# Side-chain swaps in a minibinder against a Streptomyces response regulator

A protein surface that mixes small nonpolar side chains with aromatic and charged ones poses a chemical problem: a binder must displace water from a close-fitting patch while accommodating the polar groups around it. The target here, a response regulator transcription factor from Streptomyces, presents such a surface to a helical minibinder of 63 residues. All structures and outcomes below are computed predictions, untested by experiment.

Target sequence: MDADCPGSSRLPDHPTGQCELLVLATSCRPGVLRRAAQAKALGFVNKDASPAQLLNAIRLVAAGKRYVDASLAPDLVQAADMSLTPRELSVLALASDGATVPETAGTLQLSKGTVRNYMSAIIRKTNARNWTDAIRISQGAGWV

Starting binder sequence: PNEADVRREFERLLARLPSRIMRRILRAAYRQALRESRAAGDIEILESFVRALRKQMDYNAQN

Here is the predicted structure of the unmutated complex.
Amino acid sequence: MDADCPGSSRLPDHPTGQCELLVLATSCRPGVLRRAAQAKALGFVNKDASPAQLLNAIRLVAAGKRYVDASLAPDLVQAADMSLTPRELSVLALASDGATVPETAGTLQLSKGTVRNYMSAIIRKTNARNWTDAIRISQGAGWV
Amino acid sequence: PNEADVRREFERLLARLPSRIMRRILRAAYRQALRESRAAGDIEILESFVRALRKQMDYNAQN
């Protein structure tokens, strides 16, 4: 939320690749939390955090330490419990952008059969009815 | 249960999760809950955190 801007004047509002990145979590989408972690974000603060909690998070992150609001635990567990592999996420991301199976296979240097096997695994892991449903579910959860 | 028992349960739960990066982040959340528990002199704060994790993981396993 906007409350983070004045207290983090030494920190960027957007990820810059610095180790001291603070992320204000205004959504509970587990895919967003996972991507922020992969971008090396150090701080994860609930949008409803008190000024004292936010200040503490800023101090820790500025010192290069992690701060993670305990209230985000359920979403963090869901983000951590996601069983999609990096390859499966790549297939899903390309499909989400409209790539066909041949295009996906070419981009990832896989056979079409291998891509279809990943698609089957993704459908199963997302509890989807079919491929189109798997894409929809993944977009709604923020995986892609 | 004492802090050591709660820590052991937390690590047991964490070992079930596949993402190493997310396990590290959850450890940071645990450390924050631990700091709050110690500041308040109230182990239930830490126990509640671990219980919430278990509940979410049990829910995920069913669905």

Each variant is built on the best design so far and compared with it. Initially this is the starting design, which has no reliably predicted position on the target.

## P18->F, L53->M and N60->W

This variant swaps the binder's loop residue P18 along with L53 and N60 in helix 3, none of which has assignable contacts. If these swaps are made, binding is predicted to be poorer. Placement remains uncertain, so contacts cannot explain the loss.

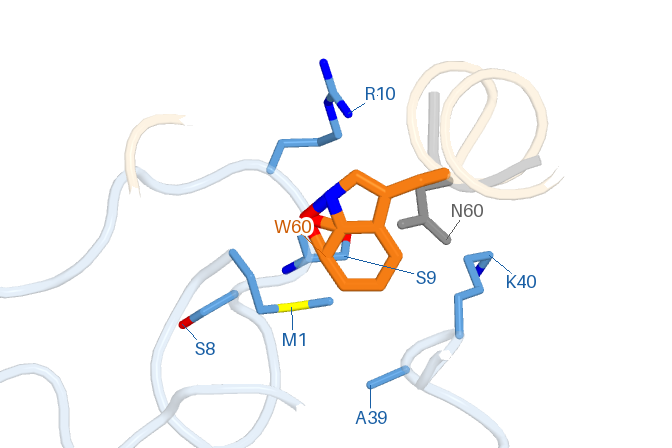
N60->W with the old binder overlaid on the new pose, showing the old side chain in gray, the new in orange, and target residues including R10, A39 and K40 in blue. In every panel, a dashed line is a polar contact in that particular model; the text goes by what most predictions agree on, which may be fewer bonds.

## I21->E, M22->L and A28->R

All three swaps lie in binder helix 2, at positions without established partners. Together they are expected to weaken binding. The variant adds two charges but finds no dependable pose, and no single swap can be blamed.

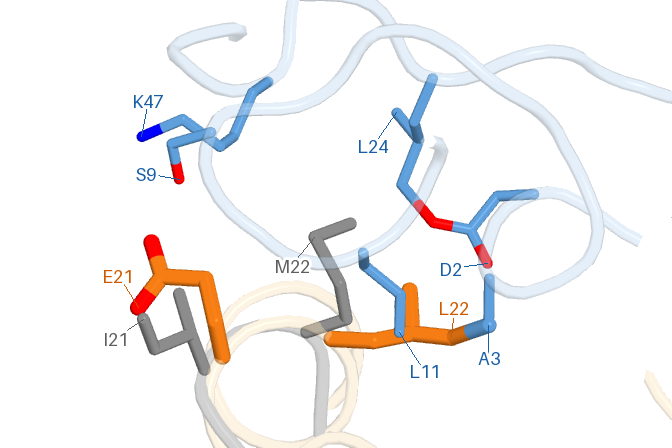
M22->L and I21->E with target D2, L11, L24 and K47, the old binder overlaid on the new pose.

## L17->Y

A tyrosine replaces a binder loop leucine whose contacts are unknown. Following L17->Y, the modelled complex shows essentially unchanged binding. Its geometry is still unresolved, and the swap is not kept.

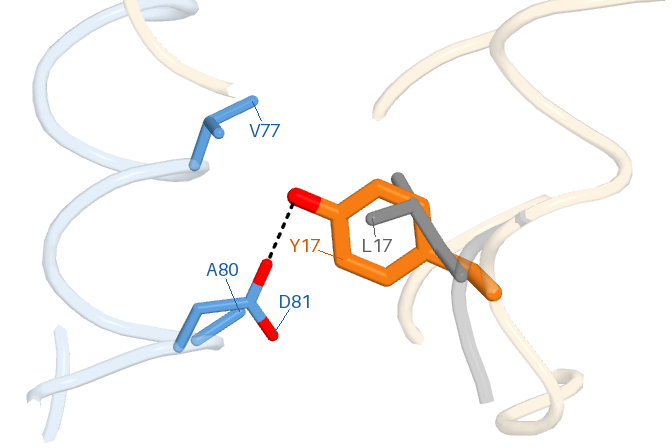
L17->Y with target V77, A80 and D81, the old binder overlaid on the new pose.

## A29->M

Binder A29, in helix 2 and without assignable contacts, becomes a long, flexible methionine. Carrying A29->M, the binder is predicted to bind worse than the best design so far. Added bulk may be responsible, though there is no trustworthy pose to confirm it.

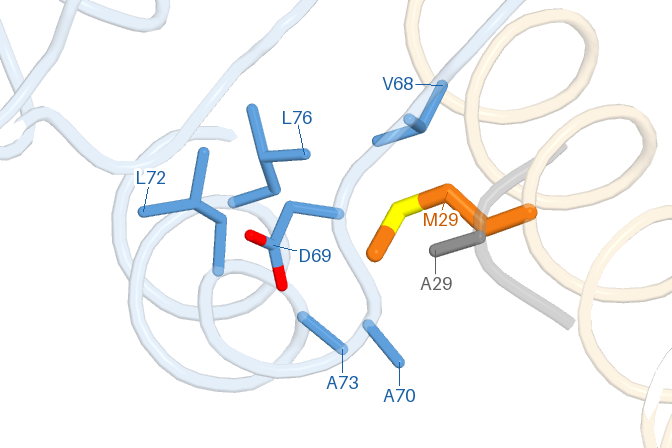
A29->M with target V68, A70, A73 and L76.

## A29->I

The same alanine becomes a beta-branched isoleucine. The predicted effect on binding is unfavorable. Placement again stays uncertain, but losses with two differently shaped hydrophobic residues suggest limited room here. The starting design stands.

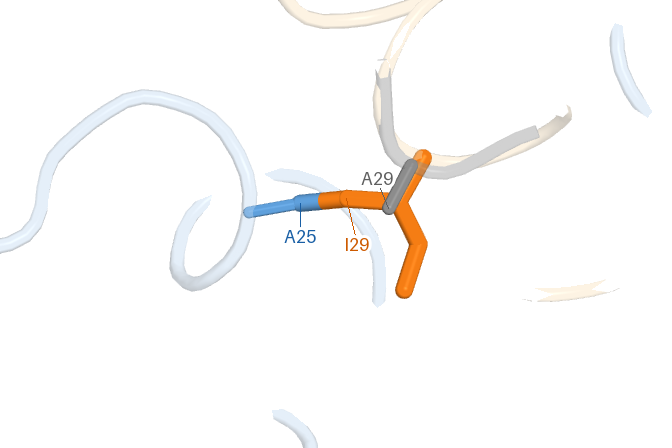
A29->I with target A25, the old binder overlaid on the new pose.

## R24->E

This swap reverses the charge of binder R24, a helix 2 residue with no defined partner. Its computed effect is a far tighter hold on the target. The binder now takes a well-defined pose in which E24 forms a salt bridge with target R66. Attraction probably replaces repulsion between two arginines. R24->E is carried forward in the best design so far.

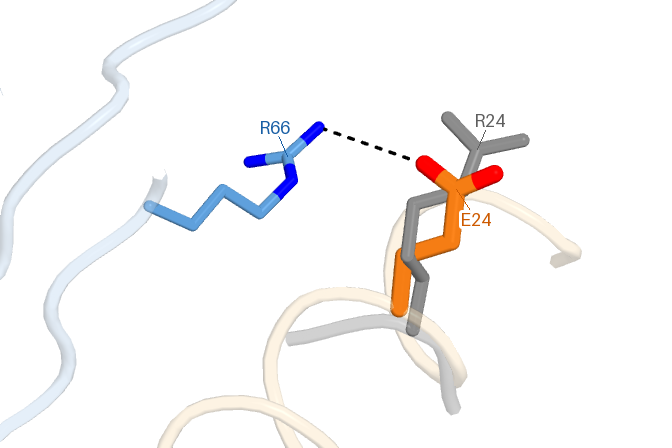
R24->E with target R66.

## N60->F

Binder N60, in helix 3, hydrogen-bonds to the backbone of target V77 and rests against target D81. If it becomes phenylalanine, binding is predicted to be much poorer. The binder can no longer be placed reliably. A nonpolar ring cannot supply that hydrogen bond and probably suits the neighboring carboxylate badly.

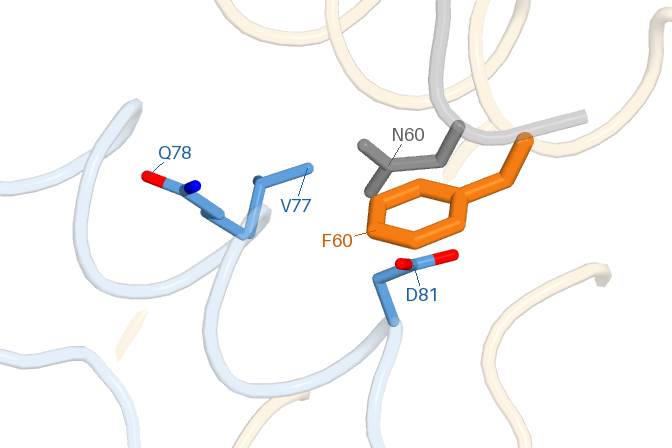
N60->F with target V77, Q78 and D81, the variant overlaid on the earlier pose.

## N60->K

Lysine replaces the same asparagine beside target V77 and D81. N60->K is expected to weaken binding. K60 lies against target D81 and forms a salt bridge with it, but the backbone hydrogen bond disappears. The new charge pair apparently does not make up for losing a compact, neutral amide, and N60 stays.

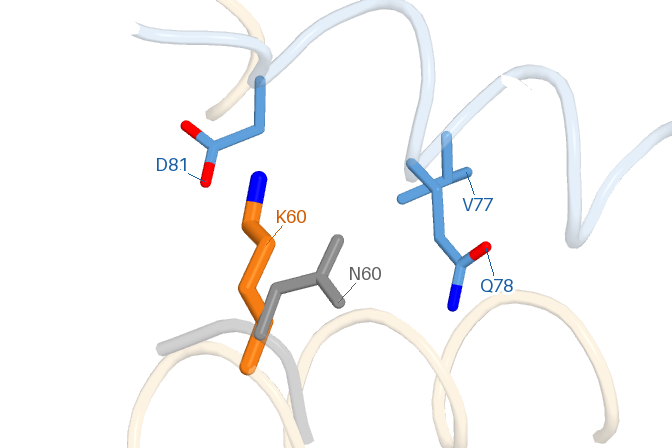
N60->K with target V77, Q78 and D81.

## A33->M

Binder A33, in helix 2, only grazes target A70. Following its swap to methionine, the modelled complex shows severely impaired binding. No clear pose survives. The light contact may reflect a gap too narrow for a longer side chain.

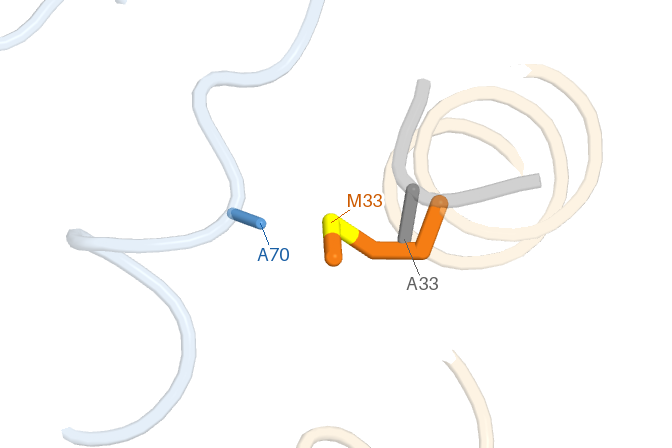
A33->M with target A70.

## I25->A

Binder I25, in helix 2, nestles among target A37, F44, R66, V68 and L76. Carrying alanine there, the binder is predicted to bind worse than the best design so far. A25 only brushes target R66, V68 and L76. Binder L17 gains contact with target A80, and binder I21 and M22 with target A37, but these gains seem not to offset an underfilled hydrophobic pocket.

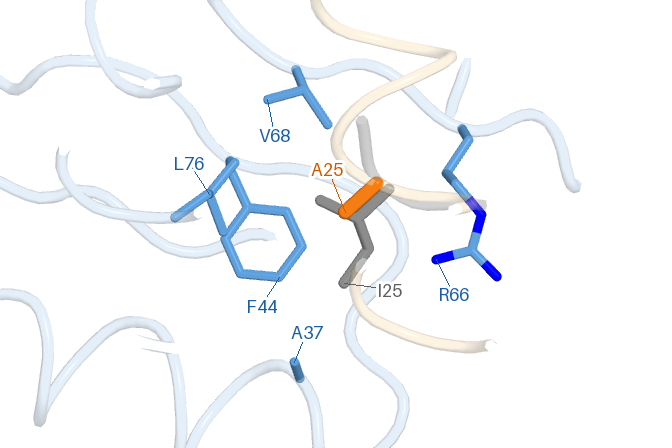
I25->A with target A37, F44, R66, V68 and L76.

## E24->R, A28->E and Q56->V

In binder helix 2, E24 pairs with target R66, and A28 sits against target R66 and V68. In helix 3, Q56 lies along target P74, V77 and Q78. The three swaps together are computed to be strongly unfavorable. The pose becomes uncertain. Restoring arginine at position 24 plausibly revives the repulsion, although the other swaps may contribute.

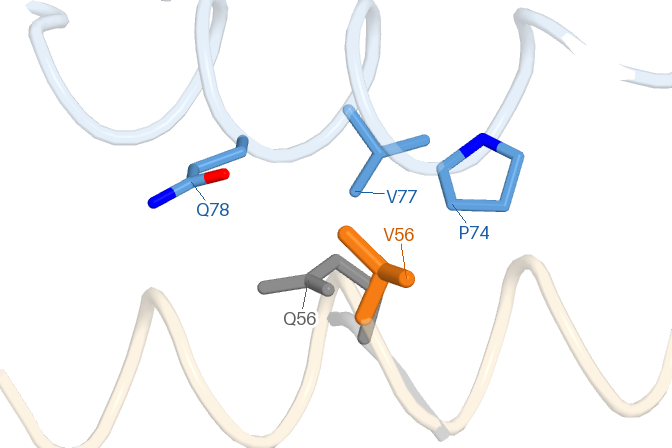
Q56->V with target P74, V77 and Q78, the variant overlaid on the earlier pose.

## A29->M, R35->Q and A52->N

In binder helix 2, A29 meets target V68 and R35 skims target L60, while A52 in helix 3 just reaches target P74. The predicted effect of swapping all three is a far looser hold. No new contacts can be assigned. Crowding at position 29 would agree with the earlier single swaps, but this variant does not isolate it.

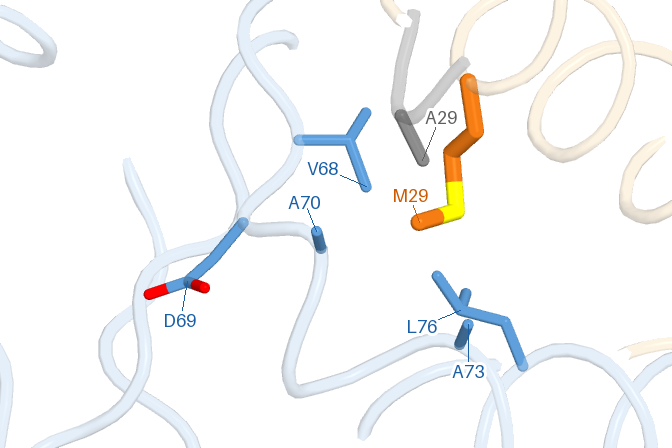
A29->M with target V68, D69, A70, A73 and L76.

## Q32->V

Binder Q32, in helix 2, leans on target Y67. If valine takes its place, binding is expected to be much poorer. The complex loses its defined arrangement. Valine may be too short to reach the tyrosine, and it is also less favorable in a helix.

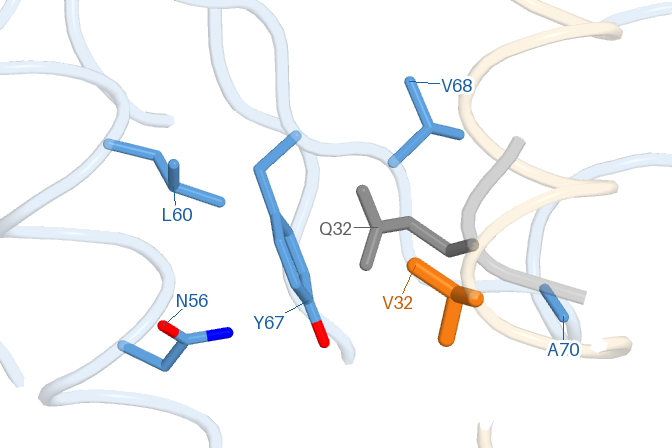
Q32->V with target N56, L60, Y67, V68 and A70.

## I25->A, A28->R and Q56->V

Binder I25 fills the pocket by target F44, A28 adjoins target R66 and V68, and Q56 covers target P74, V77 and Q78. The combined swaps are expected to weaken binding. The binder adopts a different pose, with A25 glancing off target L54, R28 against target P51 and V56 against target A62. The move suggests that the former site no longer fits. The design with R24->E alone remains the best so far.

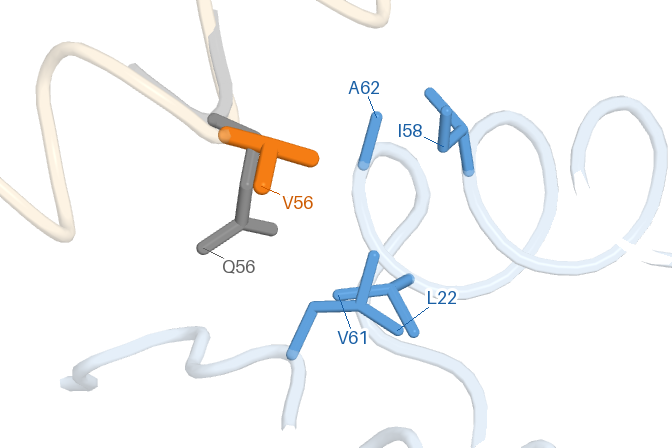
Q56->V with target L22, I58, V61 and A62, the old binder overlaid on the new pose.

## I25->L

Binder I25, in contact with target A37, F44, R66, V68 and L76, becomes its isomer leucine. Carrying I25->L, the binder is predicted to bind better than the best design so far. L25 fits against target F44, V68 and L76, while binder M22 gains target A79 and binder L53 gains target P74. Leucine retains the bulk that alanine lacks, and its different branching may let the helices settle more snugly. The swap is kept.

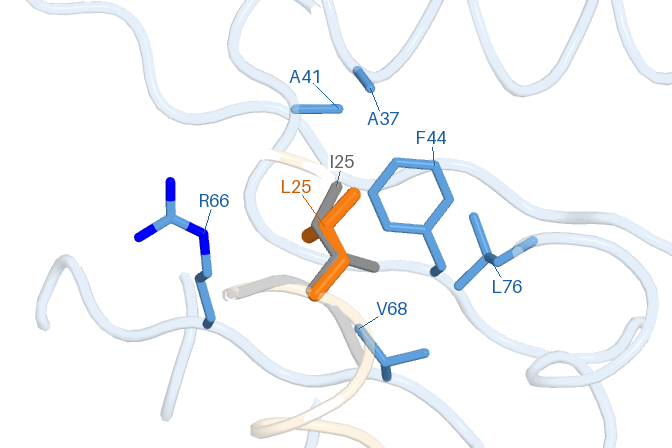
I25->L with target A37, A41, F44, R66, V68 and L76.

## L17->I, I21->E and L53->I

Binder L17 and I21 lightly touch target A80 and A37, respectively, and binder L53 presses on target A73 and P74. Following the three swaps, the modelled complex shows improved binding. I17 stays in marginal contact with target A80, and I53 meets target A73 and V77. E21 takes over the salt bridge to target R66 from E24, and binder N60 loses its backbone hydrogen bond.

The gain may come from the new charge pairing, the repacking or both. I21->E also appears in an earlier, poorer variant, so its value may depend on context. All three swaps are kept.

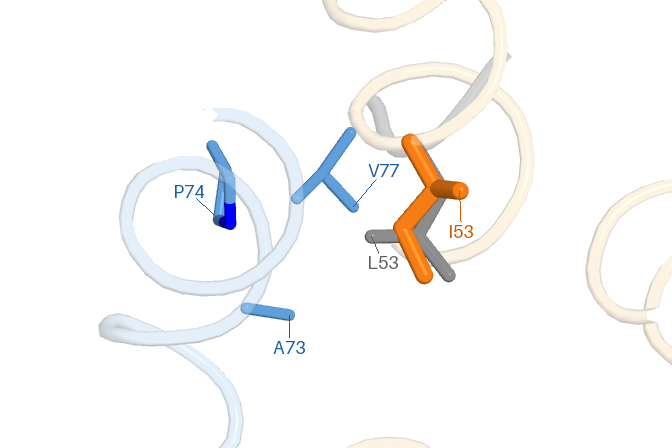
L53->I with target A73, P74 and V77.

## The design with L17->I, I21->E, R24->E, I25->L and L53->I

The best design overall carries these five swaps. It has a confidently modelled interface and is predicted to bind far better than the start.

Final binder sequence: PNEADVRREFERLLARIPSREMRELLRAAYRQALRESRAAGDIEILESFVRAIRKQMDYNAQN

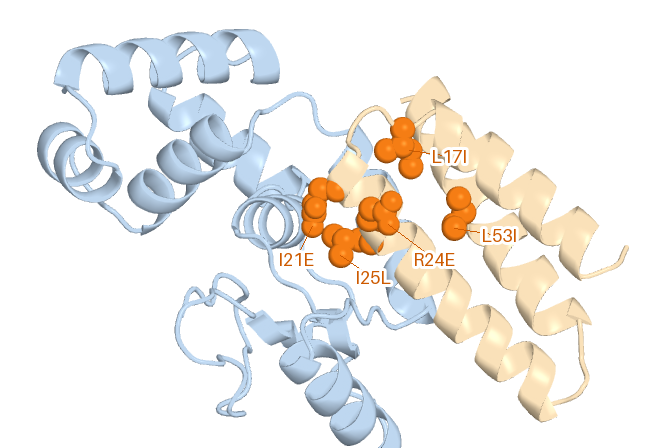
The whole final complex, with the target in pale blue, the binder in pale orange and side chains that differ from the start as orange spheres.

The predictions favor a binder that sets acidic side chains beside target R66, as E21 and E24 do, next to a well-filled hydrophobic patch. At binder position 25, facing target F44, V68 and L76, leucine does better than isoleucine, and alanine does worse. Binder M22, L26, F49, I53 and M57 extend the nonpolar contact along the target helix from A70 to A80, although none is tested alone.

Around this patch, the predictions favor keeping the binder's neutral amides: Q32 against target Y67, N60 against target D81 and, on the evidence of combined swaps only, Q56 along target P74, V77 and Q78. They also favor alanine at binder positions 29 and 33 and, less certainly, 28. They disfavor bulk at those small positions, arginine at 24, valine at 32, and phenylalanine or lysine at 60.